Side-chain replacements in a minibinder against the ATP synthase epsilon chain

The target is the ATP synthase epsilon chain from Coriobacteriia.

Target sequence: MAELTCQFVRPDRLLFEGPVQSLVLVTASGELGVWPGHAAEICALGDGVVRLNLREEDGGGTTHIIISGGYAEIGGEEVIILADHARRSDDIEPDVVRDTREAAFDARDALPERDSRRAYYDEKIKWCNLLLKHAQDTAVTPDA

Starting minibinder sequence: NFFTSDAILSHLDNLVKTAAMIGEEDEEIAKRKREEAERALEEGDKERAQEILQETYERFVGL

The two are predicted to dock like this:
């Protein structure tokens, strides 16, 4: 069978489940395209955009999911993506992300320079920056 | 309803660890959420336990 299904999972919820024509993962070494019949492999995910190319019978187009970290289990007919951080690009709310980033800066800067808790806020800032980068790519903003 | 009951509690245990990296008060909040979800599962309310998992994730991981 020349079909590929994708389960895209974040630790608290499922973000996508269904058939795809193909998908493009982002790994530490670059992008990896996956089509039906791909050899089995497990790969570590990087930071960036995963692209899910939908079948024409499902309406076509490409779904973009922003990720940071995790791994993917690839088989010939199924891909399971377990992302440490993930957000659909069409679900990004830039004002909320900016507020979250500002709060993380404030909380980090309130900690001593060698405090181990600064890393938590550094990672949150990094994630917010990645989301904001891709929010510009997904919106059509009227000039009015 | 995607996750099993065991998976819900396992993910909440991981969130307790994340909260502990933030601080003692955050860790206590996460532990109470874990206990609340466990009670919901004991009462057969898996949907409530799943909601608690999602709320806790949003609180400590967010976005």
């Amino acid at each position: 069978m020349a079909e590929l299904t994708c389960q895209f999972v974040r630790p608290d919820r499922l973000l996508f489940e269904g058939p795809v024509q193909s998908l493009v993962l982002v790994t530490a070494s670059g992008e990896l395209g996956v089509w039906p019949g791909h050899a089995a492999e497990i790969c570590a995910l990087g930071d960036g955009v995963v692209r899910l190319n939908l079948r024409e019978e499902d309406g076509g187009g490409t779904t973009h999911i922003i990720i940071s970290g995790g791994y993917a289990e690839i088989g010939g007919e199924e891909v399971i993506i377990l992302a440490d951080h993930a957000r659909r690009s069409d679900d990004i709310e830039p004002d909320v992300v900016r507020d979250t980033r500002e709060a993380a800066f404030d909380a980090r800067d309130a900690l001593p320079e060698r405090d181990s808790r600064r890393a938590y806020y550094d990672e949150k800032i990094k994630w917010c920056n990645l989301l904001l980068k891709h929010a510009q790519d997904t919106a059509v903003t009227p000039d009015a | 309803n995607f996750f099993t009951s065991d998976a819900i509690l396992s993910h909440l245990d991981n969130l307790v660890k994340t909260a502990a990296m933030i601080g003692e008060e955050d860790e206590e909040i996460a532990k109470r959420k874990r206990e609340e979800a466990e009670r919901a599962l004991e009462e057969g309310d898996k949907e409530r336990a799943q909601e608690i998992l999602q709320e806790t994730y949003e609180r400590f991981v967010g976005l």

All structures and changes in binding described here are computed predictions rather than measurements.

The first round makes the replacement F2Q in the binder's N-terminal loop, and predicted binding is reduced. F2 rests against the target's V9 and L14, two hydrophobic strand residues, whereas glutamine finds no lasting partner. A polar amide is probably a poor cover for this nonpolar patch. The starting design remains the incumbent, the best design so far and the basis for the next round.

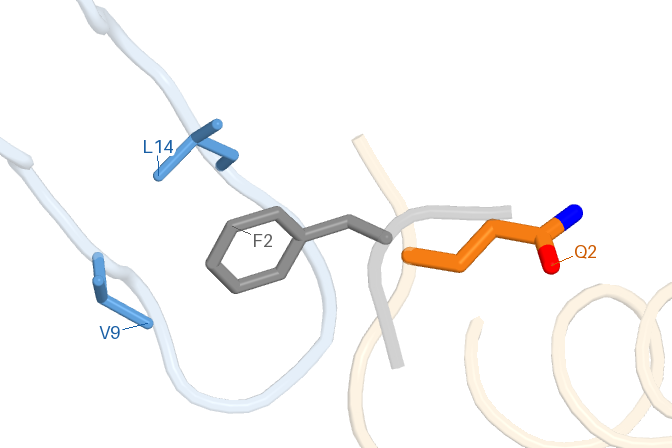
F2Q beside target V9 and L14, with the old side chain in gray, the new one in orange and target residues in blue. The close-ups each come from a single predicted structure, whose polar contacts are dashed; the text follows the consensus of the predictions, so the two can differ.

The second round, Y57W in the binder's third helix, is predicted to boost binding. Tyrosine lies against target R10, P11 and D12 and hydrogen bonds to the backbone of D84. Tryptophan keeps the packing without that bond, so its broader ring may more than repay the loss. Elsewhere, binder F2 trades target L14 for Q7, I80 and L82, and binder L63 loses target R87 and V97, which makes a purely local explanation uncertain. W57 is carried forward.

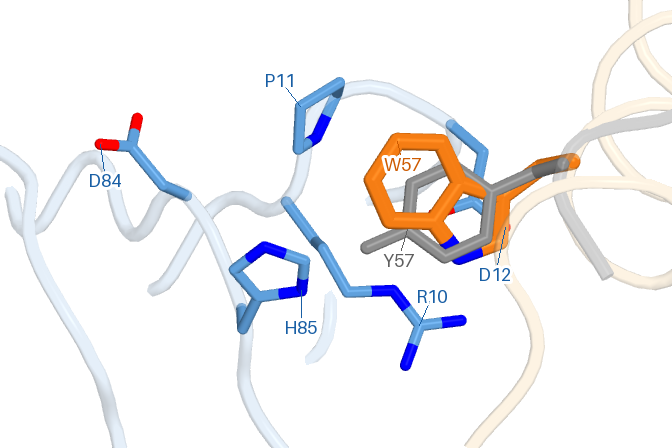
Y57W with target R10, P11, D12, D84 and H85.

In the third round, H11R in the binder's first helix ranks higher and joins the incumbent. Histidine touches target P11 and hydrogen bonds to its backbone. Arginine does both and also bonds to the backbone of target R10, plausibly because its long side chain brings hydrogen bond donors within easier reach of the carbonyls. Binder F2 meanwhile leaves target I80 and L82 and returns to L14.

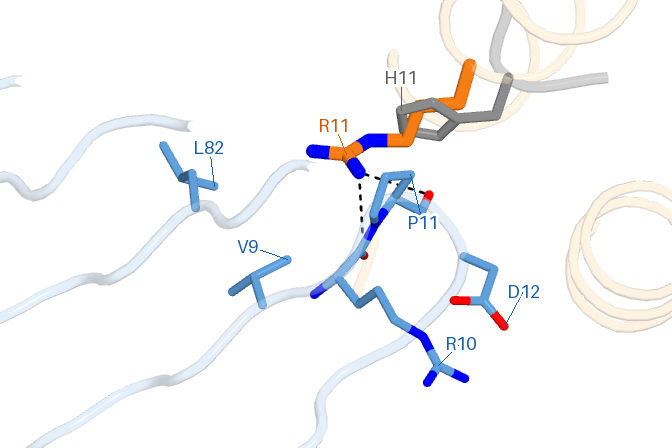
H11R with target V9, R10, P11, D12 and L82.

The fourth round places L63P at the binder's C-terminus, and the predicted effect is positive. Leucine contacts only T100 and L131 in the target's helices. Proline keeps these, adds V97, W127 and C128, and forms hydrogen bonds through its backbone to target R87 and W127. Its compact, rigid ring may seat the chain end more snugly. Nearby, binder E58 gains salt bridges to target R10 and R87, and the backbone of binder F60 bonds to target K124, although binder T18 and M21 lose touch with target Y120. The incumbent now includes P63.

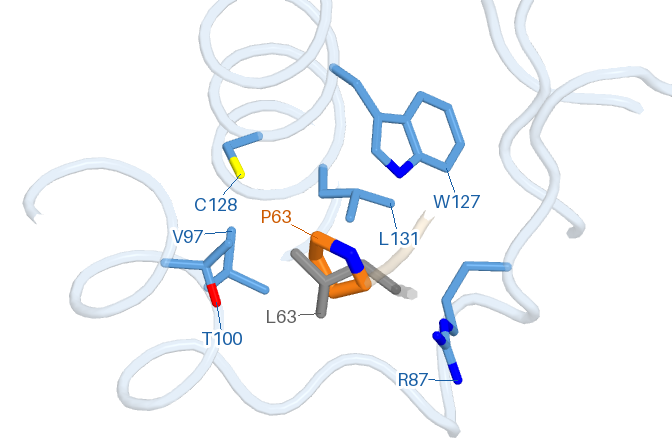
L63P with target R87, V97, T100, W127, C128 and L131.

The fifth round, E58N in the binder's third helix, is predicted to diminish binding and is not kept. Glutamate pairs with both R10 and R87 of the target, while the shorter, neutral asparagine only grazes R10. Binder F60 also loses its bond to target K124, and binder P63 its contacts with target R87 and V97. The salt bridges thus appear to help position the whole end of the chain.

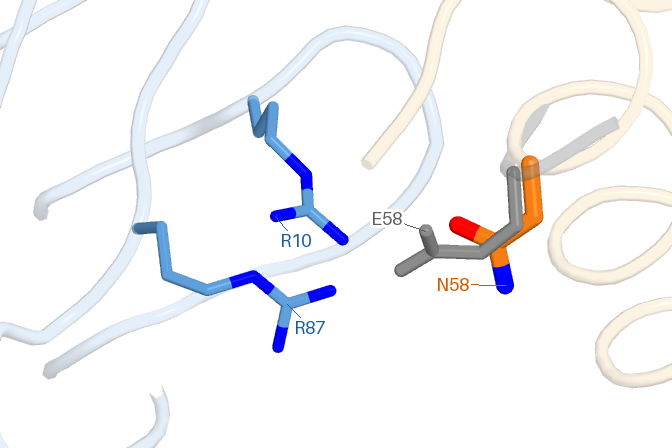
E58N with target R10 and R87.

With N1D at the binder's N-terminus in the sixth round, predicted binding is essentially unchanged. Neither asparagine nor aspartate has a persistent contact with the target, so the new negative charge presumably has little to act on. The incumbent keeps N1.

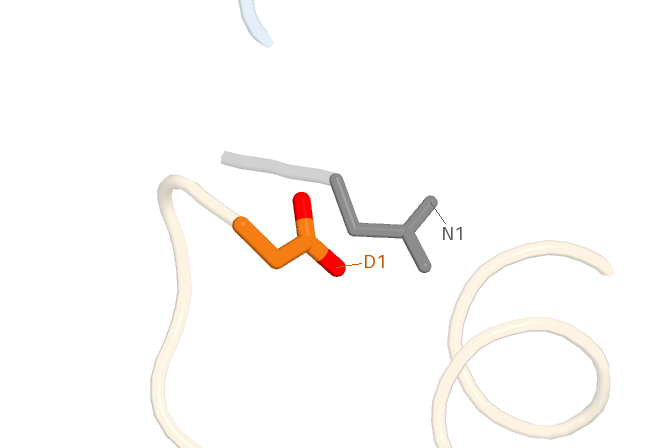
N1D, with no target residue near enough to be drawn.

The seventh round introduces F3K in the binder's N-terminal loop, and the variant ranks lower. The phenyl ring lies across target V9, P11, D12 and R13, and lysine holds none of these contacts. Even with the acidic D12 in that stretch, no steady salt bridge forms. The surface seems to suit a flat nonpolar ring better than a flexible charged chain, and F3 stays.

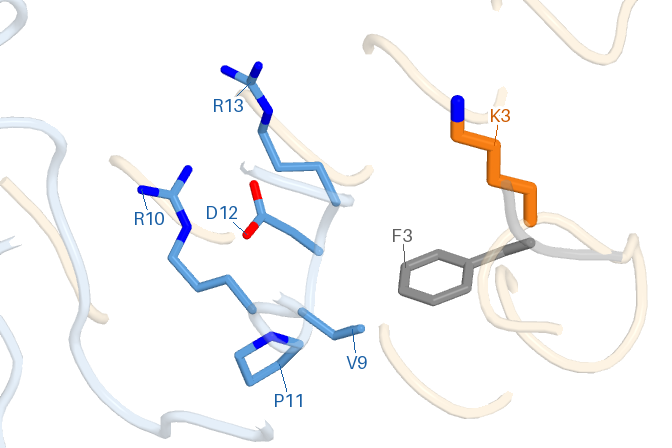
F3K with target V9, R10, P11, D12 and R13.

In the eighth round, Q54R in the binder's third helix has a negative predicted effect. Glutamine fits against target D12 and R13, but arginine retains only R13, and the backbone bond from binder P63 to target R87 disappears. The longer side chain may fit this spot less well, and it also puts a positive charge beside a target arginine. The incumbent stands.

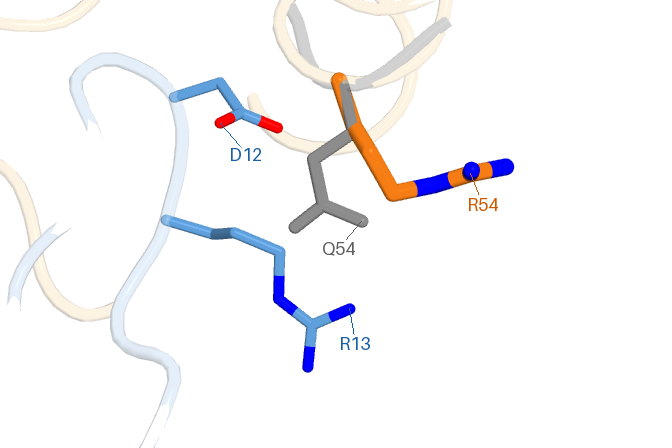
Q54R with target D12 and R13.

The ninth round makes R11Q in the binder's first helix, and predicted binding is reduced. In the current incumbent, arginine touches target P11 and bonds to its backbone, the earlier bond to target R10 no longer being evident. Glutamine preserves the touch but not the bond, and the contacts of binder F2 with target L14 and of binder P63 with target R87 also lapse. Glutamine can donate hydrogen bonds, so reach or geometry is the likelier shortcoming. R11 is retained.

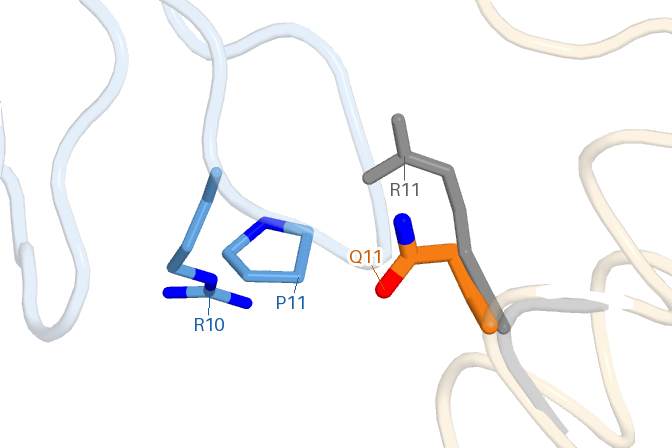
R11Q with target R10 and P11.

The tenth round, Q54L in the binder's third helix, ranks far lower and is discarded. Where glutamine sits closely against target D12 and R13, leucine merely brushes these and R10, and binder P63 again loses its bond to target R87. A branched hydrocarbon is probably ill suited to such charged surroundings. Together with Q54R, this suggests a preference for a neutral polar side chain of moderate length.

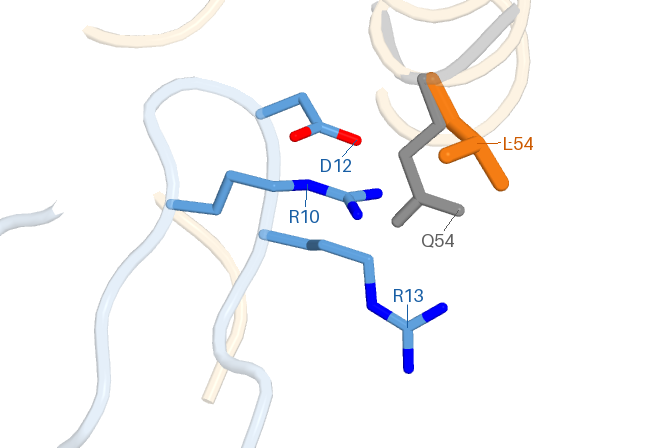
Q54L with target R10, D12 and R13.

In the eleventh round, W57T in the same helix is predicted to diminish binding. Tryptophan by now lies against target R10 and D12, and the much smaller threonine reaches only D12. Binder E58 switches its salt bridge from target R10 to R13, and target K124 bonds to the backbone of binder R59 in place of F60 and G62. The large ring may both fill space and keep neighbouring contacts aligned. W57 remains in the incumbent.

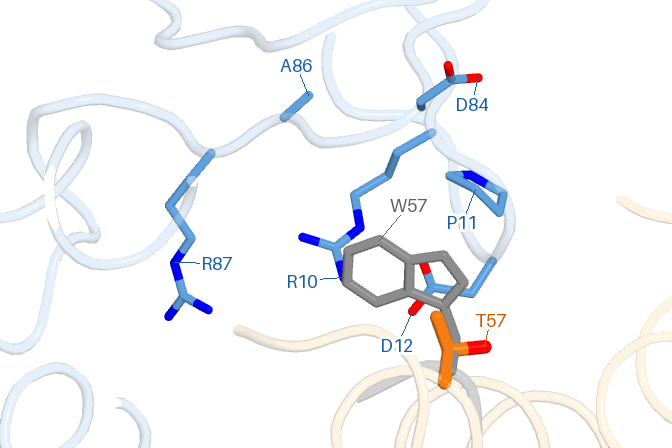
W57T with target R10, P11, D12, D84, A86 and R87.

The twelfth round makes F60K near the end of the binder's third helix, and the predicted effect is strongly negative. Both residues bond through their backbone to target Y120 and K124, so the direct contacts do not explain the drop. Indirect changes may contribute: binder F3 loses target V9, binder G62 loses target K124, and binder E58 comes close to the like-charged target D12, although binder W57 regains target P11. F60 is kept.

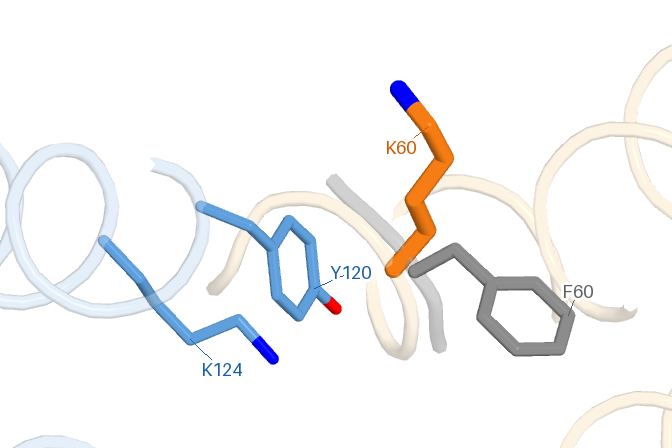
F60K with target Y120 and K124.

With I22M in the binder's first helix, the design of the thirteenth round ranks lower. Isoleucine leans on Y120 in a target helix, whereas methionine gives this up for a glancing contact with target Y121. Both side chains are hydrophobic, which suggests that the stiffer, branched shape of isoleucine matters here. The incumbent is unaltered.

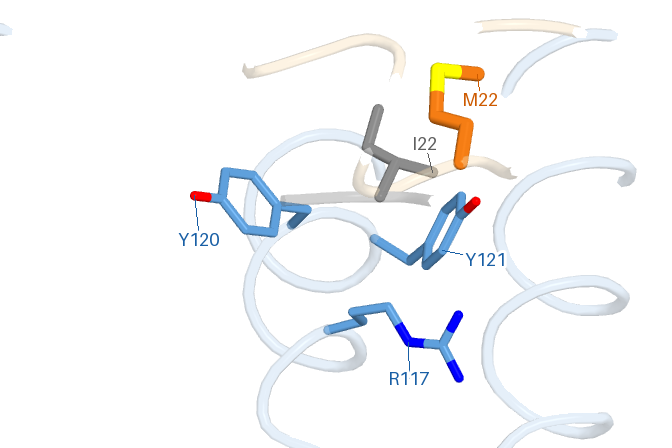
I22M with target R117, Y120 and Y121.

The fourteenth round, R59Q in the binder's third helix, leaves predicted binding about the same. Arginine only skims target Y120 and K124, and glutamine makes no sustained contact. This side chain appears to contribute little, despite lying between two sensitive positions. The replacement is not adopted.

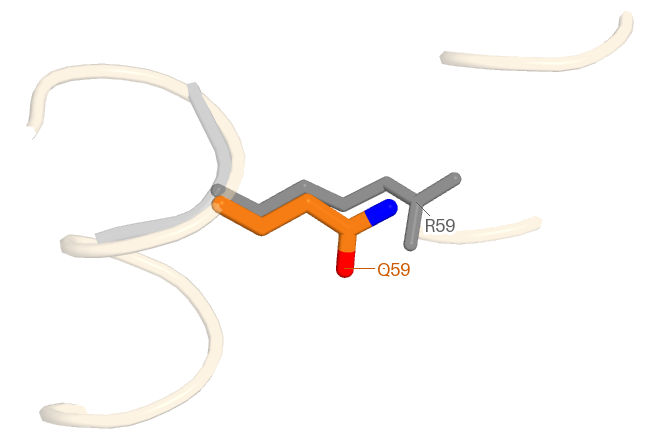
R59Q, with no target residue close enough to be shown.

The fifteenth round places P63E at the binder's C-terminus, and predicted binding is greatly reduced. Glutamate forms a salt bridge with target R87, touches L131 and bonds through its backbone to T100, but it abandons V97, W127 and C128. Binder F60 loses its bond to target K124 and binder E58 approaches the acidic target D12, while binder T18 recovers target Y120. The new charge pair apparently cannot make up for proline's fit in a largely nonpolar site, and P63 stays.

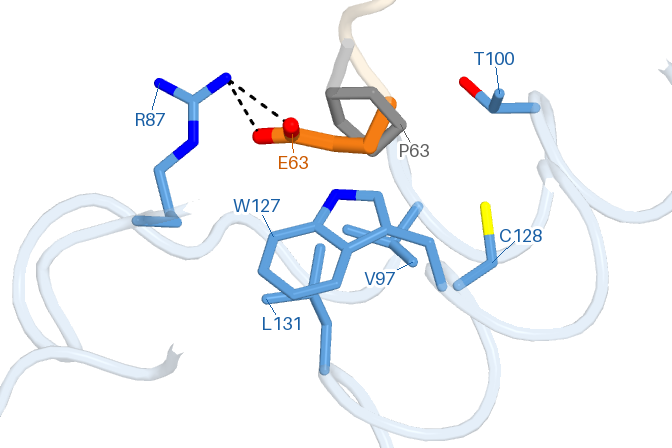
P63E with target R87, V97, T100, W127, C128 and L131.

In the sixteenth round, E58T in the binder's third helix has a negative predicted effect and is set aside. The salt bridges to target R10 and R87 vanish with no stable contact in their place, and binder P63 loses target R87 and V97, as it does with E58N. That two shorter, neutral residues behave alike points to glutamate's charge, its reach, or both.

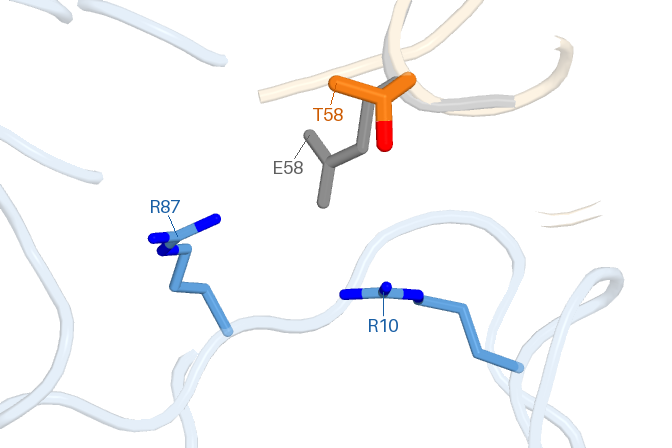
E58T with target R10 and R87.

The best design overall combines Y57W, H11R and L63P. It ranks far higher than the starting design in predicted binding, and its interface is modelled with confidence.

Final minibinder sequence: NFFTSDAILSRLDNLVKTAAMIGEEDEEIAKRKREEAERALEEGDKERAQEILQETWERFVGP

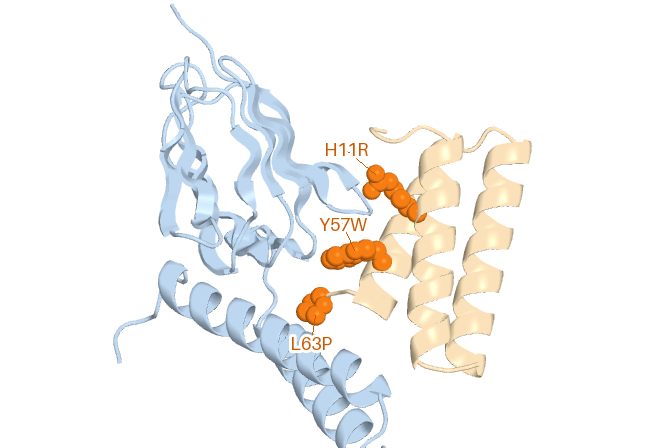
The whole final complex, with the target in pale blue, the binder in pale orange and the side chains changed by H11R, Y57W and L63P as orange spheres.

The predictions favor a binder that engages two regions of this target. The first is the strand and loop segment from V9 to L14. Here they favor aromatic rings at binder positions 2 and 3, a large aromatic such as tryptophan at 57, and arginine at 11 as a long hydrogen bond donor to the target backbone. Glutamine is preferred at binder position 54, and glutamate at 58, where it pairs with target R10 and R87. Binder Q50 and L53 also contact target D12, but their preferences are untested.

The second region is formed by the target's helices. The predictions favor proline at binder position 63, set among target V97, T100, W127, C128 and L131, and the branched isoleucine at 22, against target Y120. They also favor phenylalanine over lysine at binder position 60, whose backbone bonds to target Y120 and K124.

The largest predicted losses come from leucine at binder position 54, lysine at 60 and glutamate at 63. The predictions also argue against polar or charged substitutes for the N-terminal phenylalanines, glutamine at 11, methionine at 22, arginine at 54, a small residue at 57 and short neutral residues at 58. Binder positions 1 and 59 tolerate the replacements tried and appear to offer the most freedom.